The target is a MarR family winged helix-turn-helix transcriptional regulator from Limosilactobacillus.

Target sequence: MTYLDQWFVYTNRQLAMKKEIEQAIQRVEGSTLTLNEFLLLYFLDQTADHRIMQNDLQDKLHLSASAVSRMITKLEAKDCGVIEKVACSTDKRATYIVLTTRGEELLKNVLQEVEVSLAKYKDFLK

Starting minibinder sequence: SAIEELQAAFAEAKAQGLIEPSMDEDYEKRMTAYEGSDDPKQKDMLLMAAKNAFKRYLKEKANQ

A model of the two together, with the target as the first chain:
Amino acid sequence: MTYLDQWFVYTNRQLAMKKEIEQAIQRVEGSTLTLNEFLLLYFLDQTADHRIMQNDLQDKLHLSASAVSRMITKLEAKDCGVIEKVACSTDKRATYIVLTTRGEELLKNVLQEVEVSLAKYKDFLK
Amino acid sequence: SAIEELQAAFAEAKAQGLIEPSMDEDYEKRMTAYEGSDDPKQKDMLLMAAKNAFKRYLKEKANQ
């Protein structure tokens, strides 16, 4: 088996798991999240102080500033309301993004469903 | 225990004819994931997912 063949095995399994995660997100009541929007919430939850600067999301998600800005606008909107912006006290130009209580509950429910979807891959994920 | 409560509630719904084959299959998949986990935090996540899926199913069934 060549290195390219091995890379293809890993890539195909990763694509399958990505599809399972996307389906899990859609099974959660009230969820309209895309995969990237879910990952945004996940990264917020993983930081020590549960906040992240908008610029750091660009690096974490490998997305442009405009793409991240559009995602934040959708997620902050009144009909979604899972994140909010808070001003940085030391830099008025910087904006922190934080989870709302609604966002924390949605993320918890999605994480639970994602765990179900990934369970069949447990031997690969070890 | 929470797992025993879920199992009893599902069995009761099944005895009443409320559980369609697709939901029965989904439930078995979720219980297999739960039983296959050795981690208490992961088991709790899998249990909560199963409870939420069952509640959603019953709610949607009642609206039909």

All structures and effects on binding described here are computed by a model, not measured.

Trial 1 applies Lys29→Met/Ala49→Gly/Asn52→Ala/Ala53→Met to the starting binder, which serves as the reference, and predicted affinity is lower. In the reference, binder Ala49 rests against target Gln112 and binder Asn52 hydrogen-bonds to it, while positions 29 and 53 have no steady partner. The variant cannot be placed reliably on the target. Trimming both partners of Gln112 may be responsible, but no mutation is isolated.

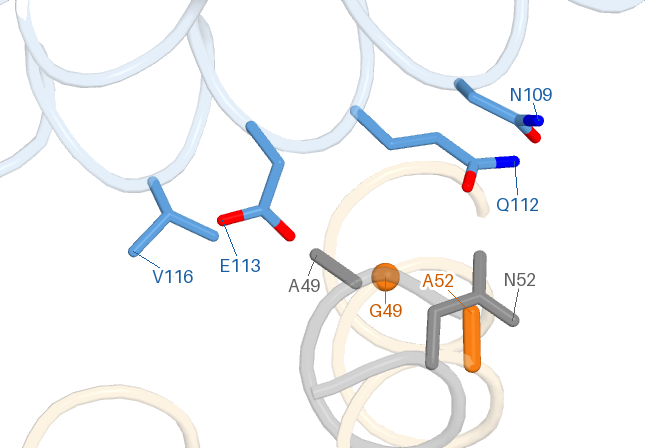
Ala49→Gly/Asn52→Ala, with old side chains in gray, new ones in orange, and target Asn109, Gln112, Glu113 and Val116 in blue. These views use one predicted model apiece and draw its polar contacts as dashes; the text counts only contacts that most of the models share.

Trial 2, Leu46→Asn, is strongly disfavored by the calculation. Leu46, on the binder's third helix, lies against target Glu115 and Val116, and with asparagine there the model finds no dependable binding mode. A shorter, polar side chain probably covers the valine and the nonpolar stem of the glutamate poorly.

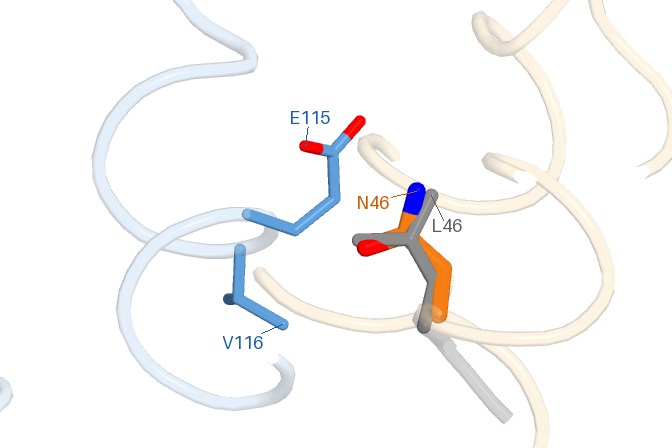
Leu46→Asn beside target Glu115 and Val116.

With Ala49→Gln in trial 3, the binder is much less likely to bind, by the model. The alanine methyl sits directly against target Gln112, and the variant has no well-defined placement. The two helices likely approach too closely here to admit a glutamine.

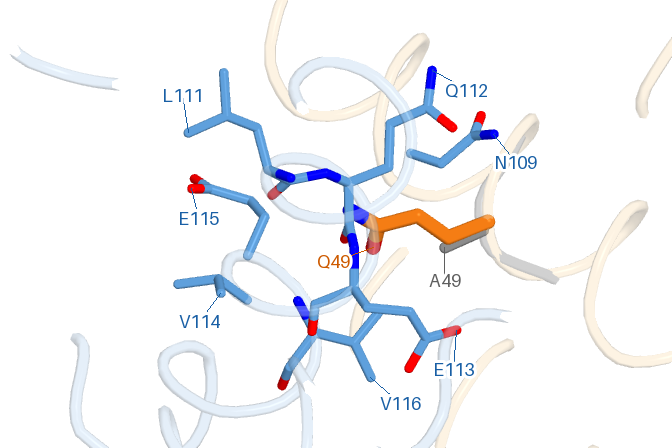
Ala49→Gln laid onto the reference pose, near target Gln112, Glu113 and Val116.

Trial 4 combines Ala49→Gly/Asn52→Ala/Lys59→Asp and comes out behind in the prediction. It shortens the same two partners of target Gln112 as trial 1, and puts an acid where binder Lys59 forms a salt bridge with target Glu29. The complex becomes uncertain, and any cost of the charge reversal cannot be separated from the rest.

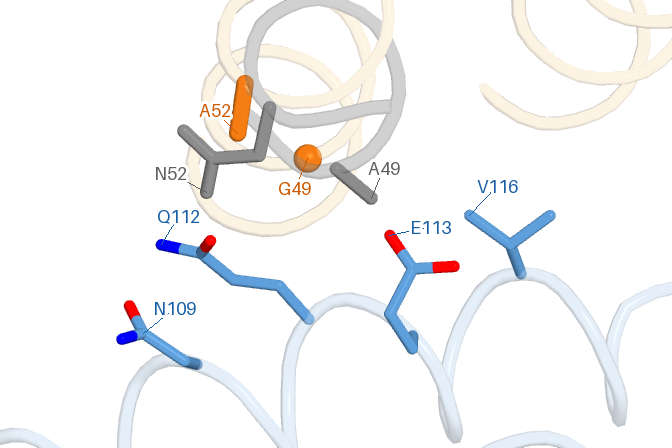
Ala49→Gly/Asn52→Ala with target Asn109, Gln112, Glu113 and Val116.

In trial 5, Gly36→Glu/Met48→Leu/Ala49→Tyr/Asn52→Ile is expected to hurt considerably. Binder Gly36 makes a backbone hydrogen bond to target Lys122, and the other three positions gather around target Gln112, which Met48 only grazes. No convincing complex emerges. A tyrosine ring in the narrow space at 49 is a plausible cause, though isoleucine also gives up the hydrogen-bonding group at 52.

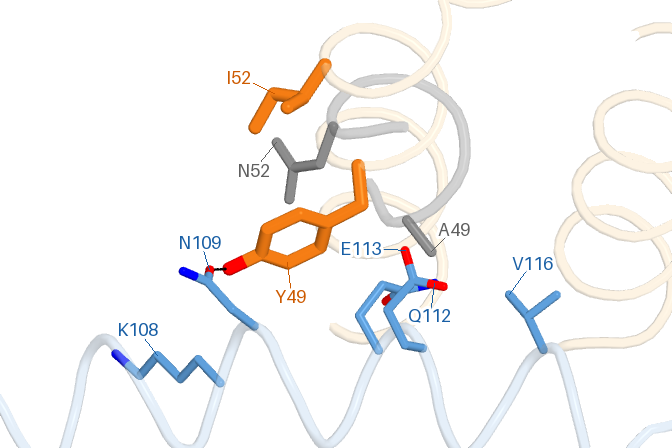
Ala49→Tyr/Asn52→Ile near target Lys108, Asn109, Gln112 and Glu113.

Trial 6 introduces Arg30→Lys/Gln42→Glu/Asn52→Glu/Arg56→Lys, and predicted affinity is far lower. In the reference, Arg30 pairs with target Glu113, while Gln42, Asn52 and Arg56 hydrogen-bond to target Glu115, Gln112 and the backbone of Arg27, respectively. The variant does not dock reliably. The new acids may be repelled by this acidic helix, and lysine keeps arginine's charge without its reach or hydrogen-bonding geometry.

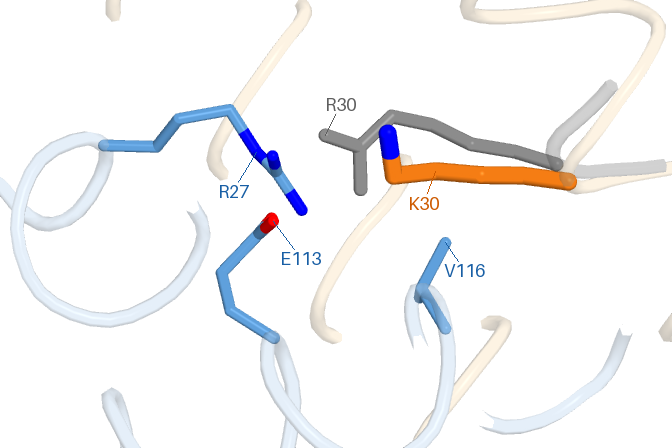
Arg30→Lys laid onto the reference pose, with target Arg27, Glu113 and Val116.

Gln42→His/Met45→Gln/Arg56→Glu, trial 7, comes out far behind in the prediction. Binder Met45 spans target Leu111, Gln112 and Glu115, close to the hydrogen bond from binder Gln42, and the variant's position on the target is unresolved. A more polar residue at 45 could weaken that packing, and glutamate at 56 cannot donate a hydrogen bond to the backbone of target Arg27.

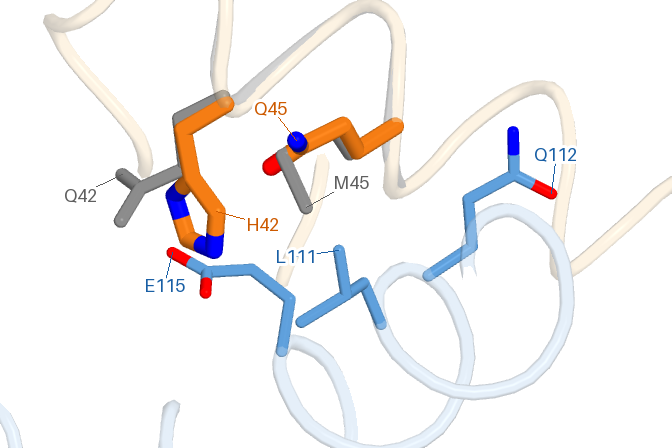
Gln42→His/Met45→Gln laid onto the reference pose, with target Leu111, Gln112 and Glu115.

Trial 8, Leu46→Met, is favored by the calculation. Methionine keeps the packing against target Glu115 and Val116, while binder Asn52 loses its hydrogen bond to target Gln112, suggesting that this bond is dispensable. The contacts alone do not explain the gain, although a longer, flexible hydrophobic chain may fit the surface better. This variant becomes the reference.

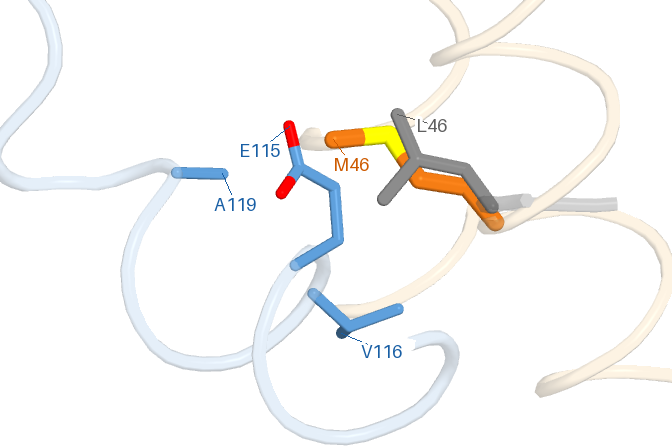
Leu46→Met beside target Glu115, Val116 and Ala119.

Trial 9 makes Met45→Arg/Ala49→Val/Ala53→Ser/Arg56→Ser, leaving the binder much less likely to bind, by the model. In the reference, Ala49 meets target Gln112 and Glu113, Ala53 brushes Glu113, and Arg56 touches target Glu29 while bonding to the Arg27 backbone. The model cannot settle on a complex for the variant. A charge next to target Leu111, a branched residue at 49 and lost reach at 56 could each contribute.

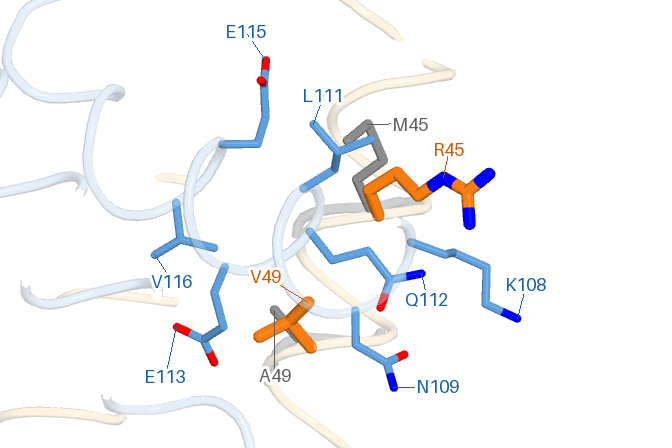
Met45→Arg/Ala49→Val laid onto the reference pose, near target Leu111, Gln112, Glu113 and Glu115.

For trial 10, Arg30→Glu/Gln42→Met/Ala49→Met/Ala53→Gly, predicted affinity is much lower. An acid replaces the salt-bridge partner of target Glu113, methionine replaces the hydrogen-bond donor to target Glu115, and position 49 grows again. Any of these could account for the outcome, but the variant's geometry is too uncertain to tell.

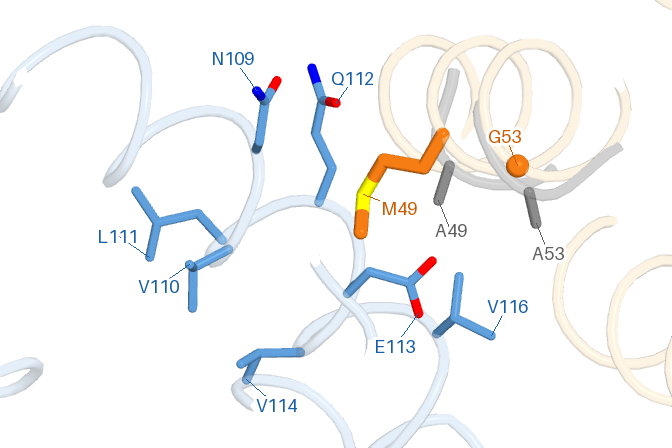
Ala49→Met/Ala53→Gly laid onto the reference pose, near target Asn109, Gln112, Glu113 and Val116.

Trial 11 combines Ala15→Ser/Tyr27→Phe/Met46→Tyr and comes out ahead in the prediction. Tyr46 covers target Glu115 and Val116 and extends to Ala119, whereas binder positions 15 and 27 have no steady target contact before or after. Elsewhere, binder Ala49 stops packing against target Glu113, and binder Arg56 leaves target Glu29 and nears the like charge of target Arg27. The broad ring is the likeliest source of the gain, though it is not isolated here. All three mutations pass into the reference.

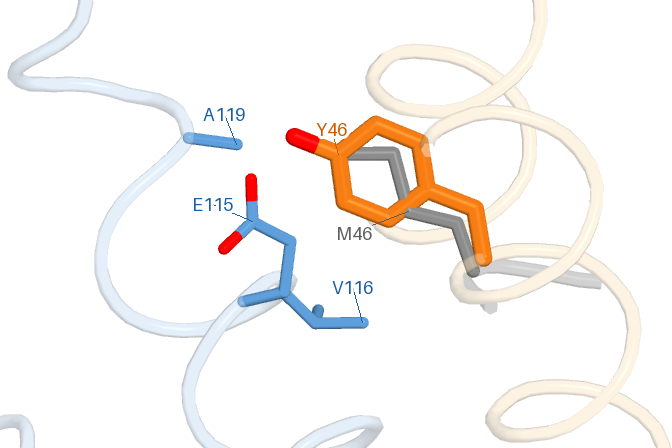
Met46→Tyr beside target Glu115, Val116 and Ala119.

In trial 12, Met45→Asn/Ala49→Gln/Asn52→Ser is heavily disfavored by the calculation. Binder Asn52 by now only skims target Asn109 and Gln112, while Met45 and Ala49 still pack around Gln112. The variant has no reliable placement. Glutamine at 49, damaging alone in trial 3, may suffice to explain this, and the short polar residue at 45 may add to it.

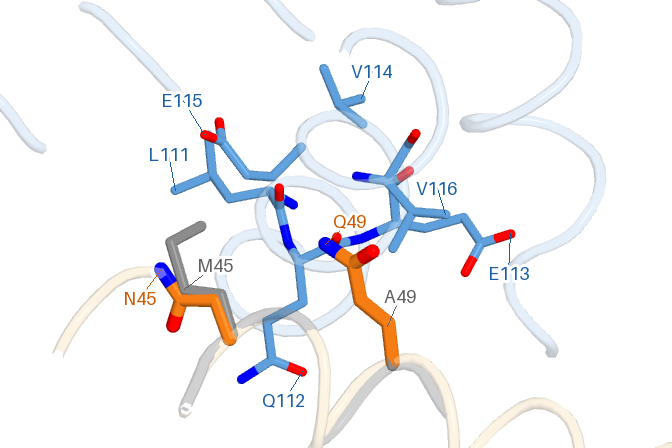
Met45→Asn/Ala49→Gln laid onto the reference pose, near target Leu111, Gln112 and Glu115.

Ala49→Leu/Asn52→Arg/Arg56→Leu, trial 13, is expected to hurt badly. In this reference, binder Arg56 forms a salt bridge with target Glu113 as well as its hydrogen bond to the target Arg27 backbone. A leucine side chain can supply neither, and the leucine at 49 probably crowds target Gln112. The model offers no trustworthy arrangement of the two chains.

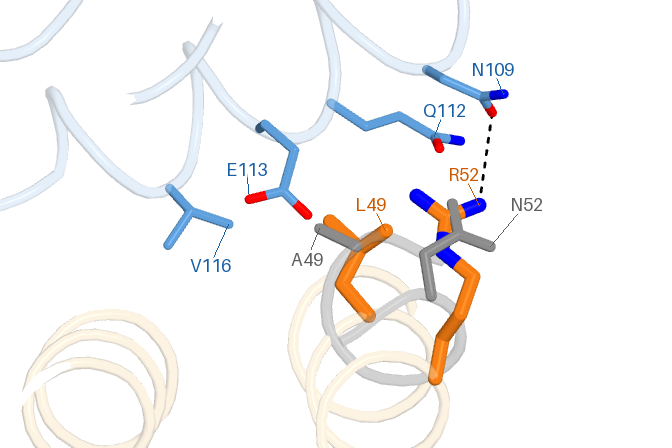
Ala49→Leu/Asn52→Arg with target Asn109, Gln112, Glu113 and Val116.

Trial 14 makes Tyr46→Leu, and predicted affinity is far lower. Leucine still lies against target Glu115 and Val116 but falls short of Ala119. Binder Arg56 is no longer close to the like charge of target Arg27, which evidently does not compensate. This single mutation shows that the model prefers tyrosine to the original leucine, probably because the ring covers more of the target helix.

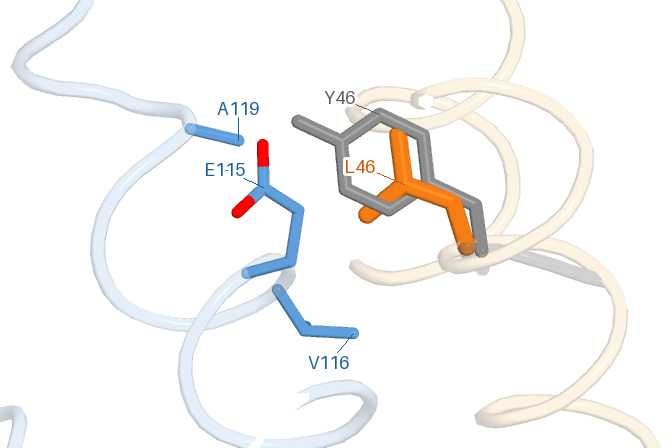
Tyr46→Leu beside target Glu115, Val116 and Ala119.

Trial 15, Arg30→His/Tyr46→Gln/Arg56→Glu, falls far behind in the prediction. Both binder arginines that pair with target Glu113 are removed, one in favor of an acid, and a polar amide replaces the ring over target Val116. With no credible complex to inspect, a combined loss of charge pairing and packing is a reasonable reading.

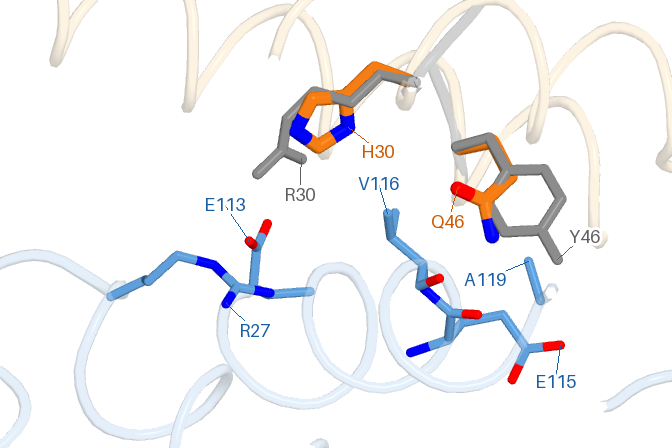
Arg30→His/Tyr46→Gln laid onto the reference pose, with target Arg27, Glu113, Glu115, Val116 and Ala119.

With Arg30→His alone in trial 16, the binder is far less likely to bind, by the model. Arg30 reaches from the binder's second helix to target Glu113, and the histidine variant cannot be positioned with confidence. Histidine is shorter and mostly neutral, so the salt bridge appears to be worth more than any relief from the nearby positive charge of target Arg27.

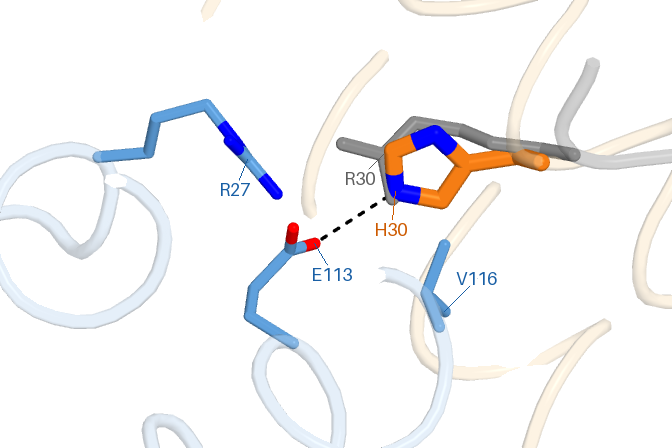
Arg30→His with target Arg27, Glu113 and Val116.

In trial 17, Glu28→Lys/Lys29→Met/Asp44→Gln/Ala50→Gly is expected to help. Binder Met29 gains a glancing contact with target Val116, the other three positions remain without steady partners, and binder Tyr46 loses its contact with target Ala119. These contacts do not explain the gain. A more positive binder might suit the acidic site, or the helices might settle differently, but no single mutation can be credited. All four are kept.

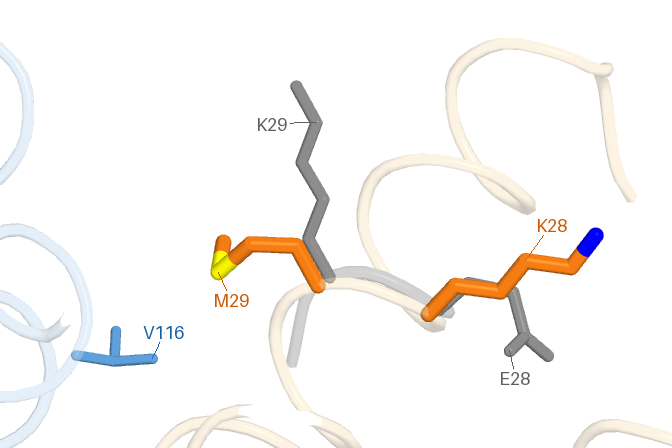
Glu28→Lys/Lys29→Met with target Val116.

The trial 17 design is the best overall, with a confidently modelled interface and predicted affinity far higher than at the start. It carries Ala15→Ser/Tyr27→Phe/Glu28→Lys/Lys29→Met/Asp44→Gln/Leu46→Tyr/Ala50→Gly.

Final sequence: SAIEELQAAFAEAKSQGLIEPSMDEDFKMRMTAYEGSDDPKQKQMYLMAGKNAFKRYLKEKANQ

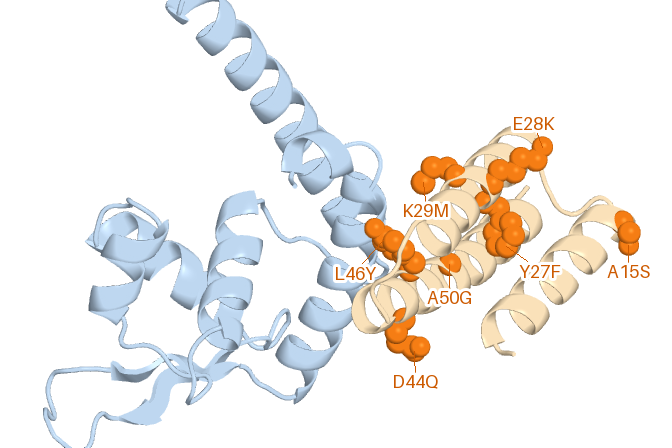
The final complex, with the target in pale blue, the binder in pale orange and side chains that differ from the start as orange spheres.

The predictions favor a binder that lays a helix along target Leu111 to Val116. Binder position 46 does best with a large, mostly nonpolar side chain over target Glu115 and Val116: methionine and tyrosine each outperform leucine, and asparagine does far worse. Reaching target Ala119 seems optional, since the final design lacks that contact. Binder Ala49 sits against target Gln112, flanked by binder Met45 and Met48. Every variant that replaces this alanine falls behind, though only glutamine is tested alone. Binder Met45 and Gln42, the hydrogen-bond donor to target Glu115, also look worth keeping, on the evidence of combined mutations only.

Around this core, the predictions favor long, positively charged side chains, with binder Arg30 and Arg56 pairing with target Glu113 and binder Lys59 with target Glu29. The case is strongest for Arg30, which also lies against target Val116 in the final design. By the model, the things to avoid are bulk at 49, small polar residues at 45 or 46, loss of either arginine, and new acids facing the target's glutamates.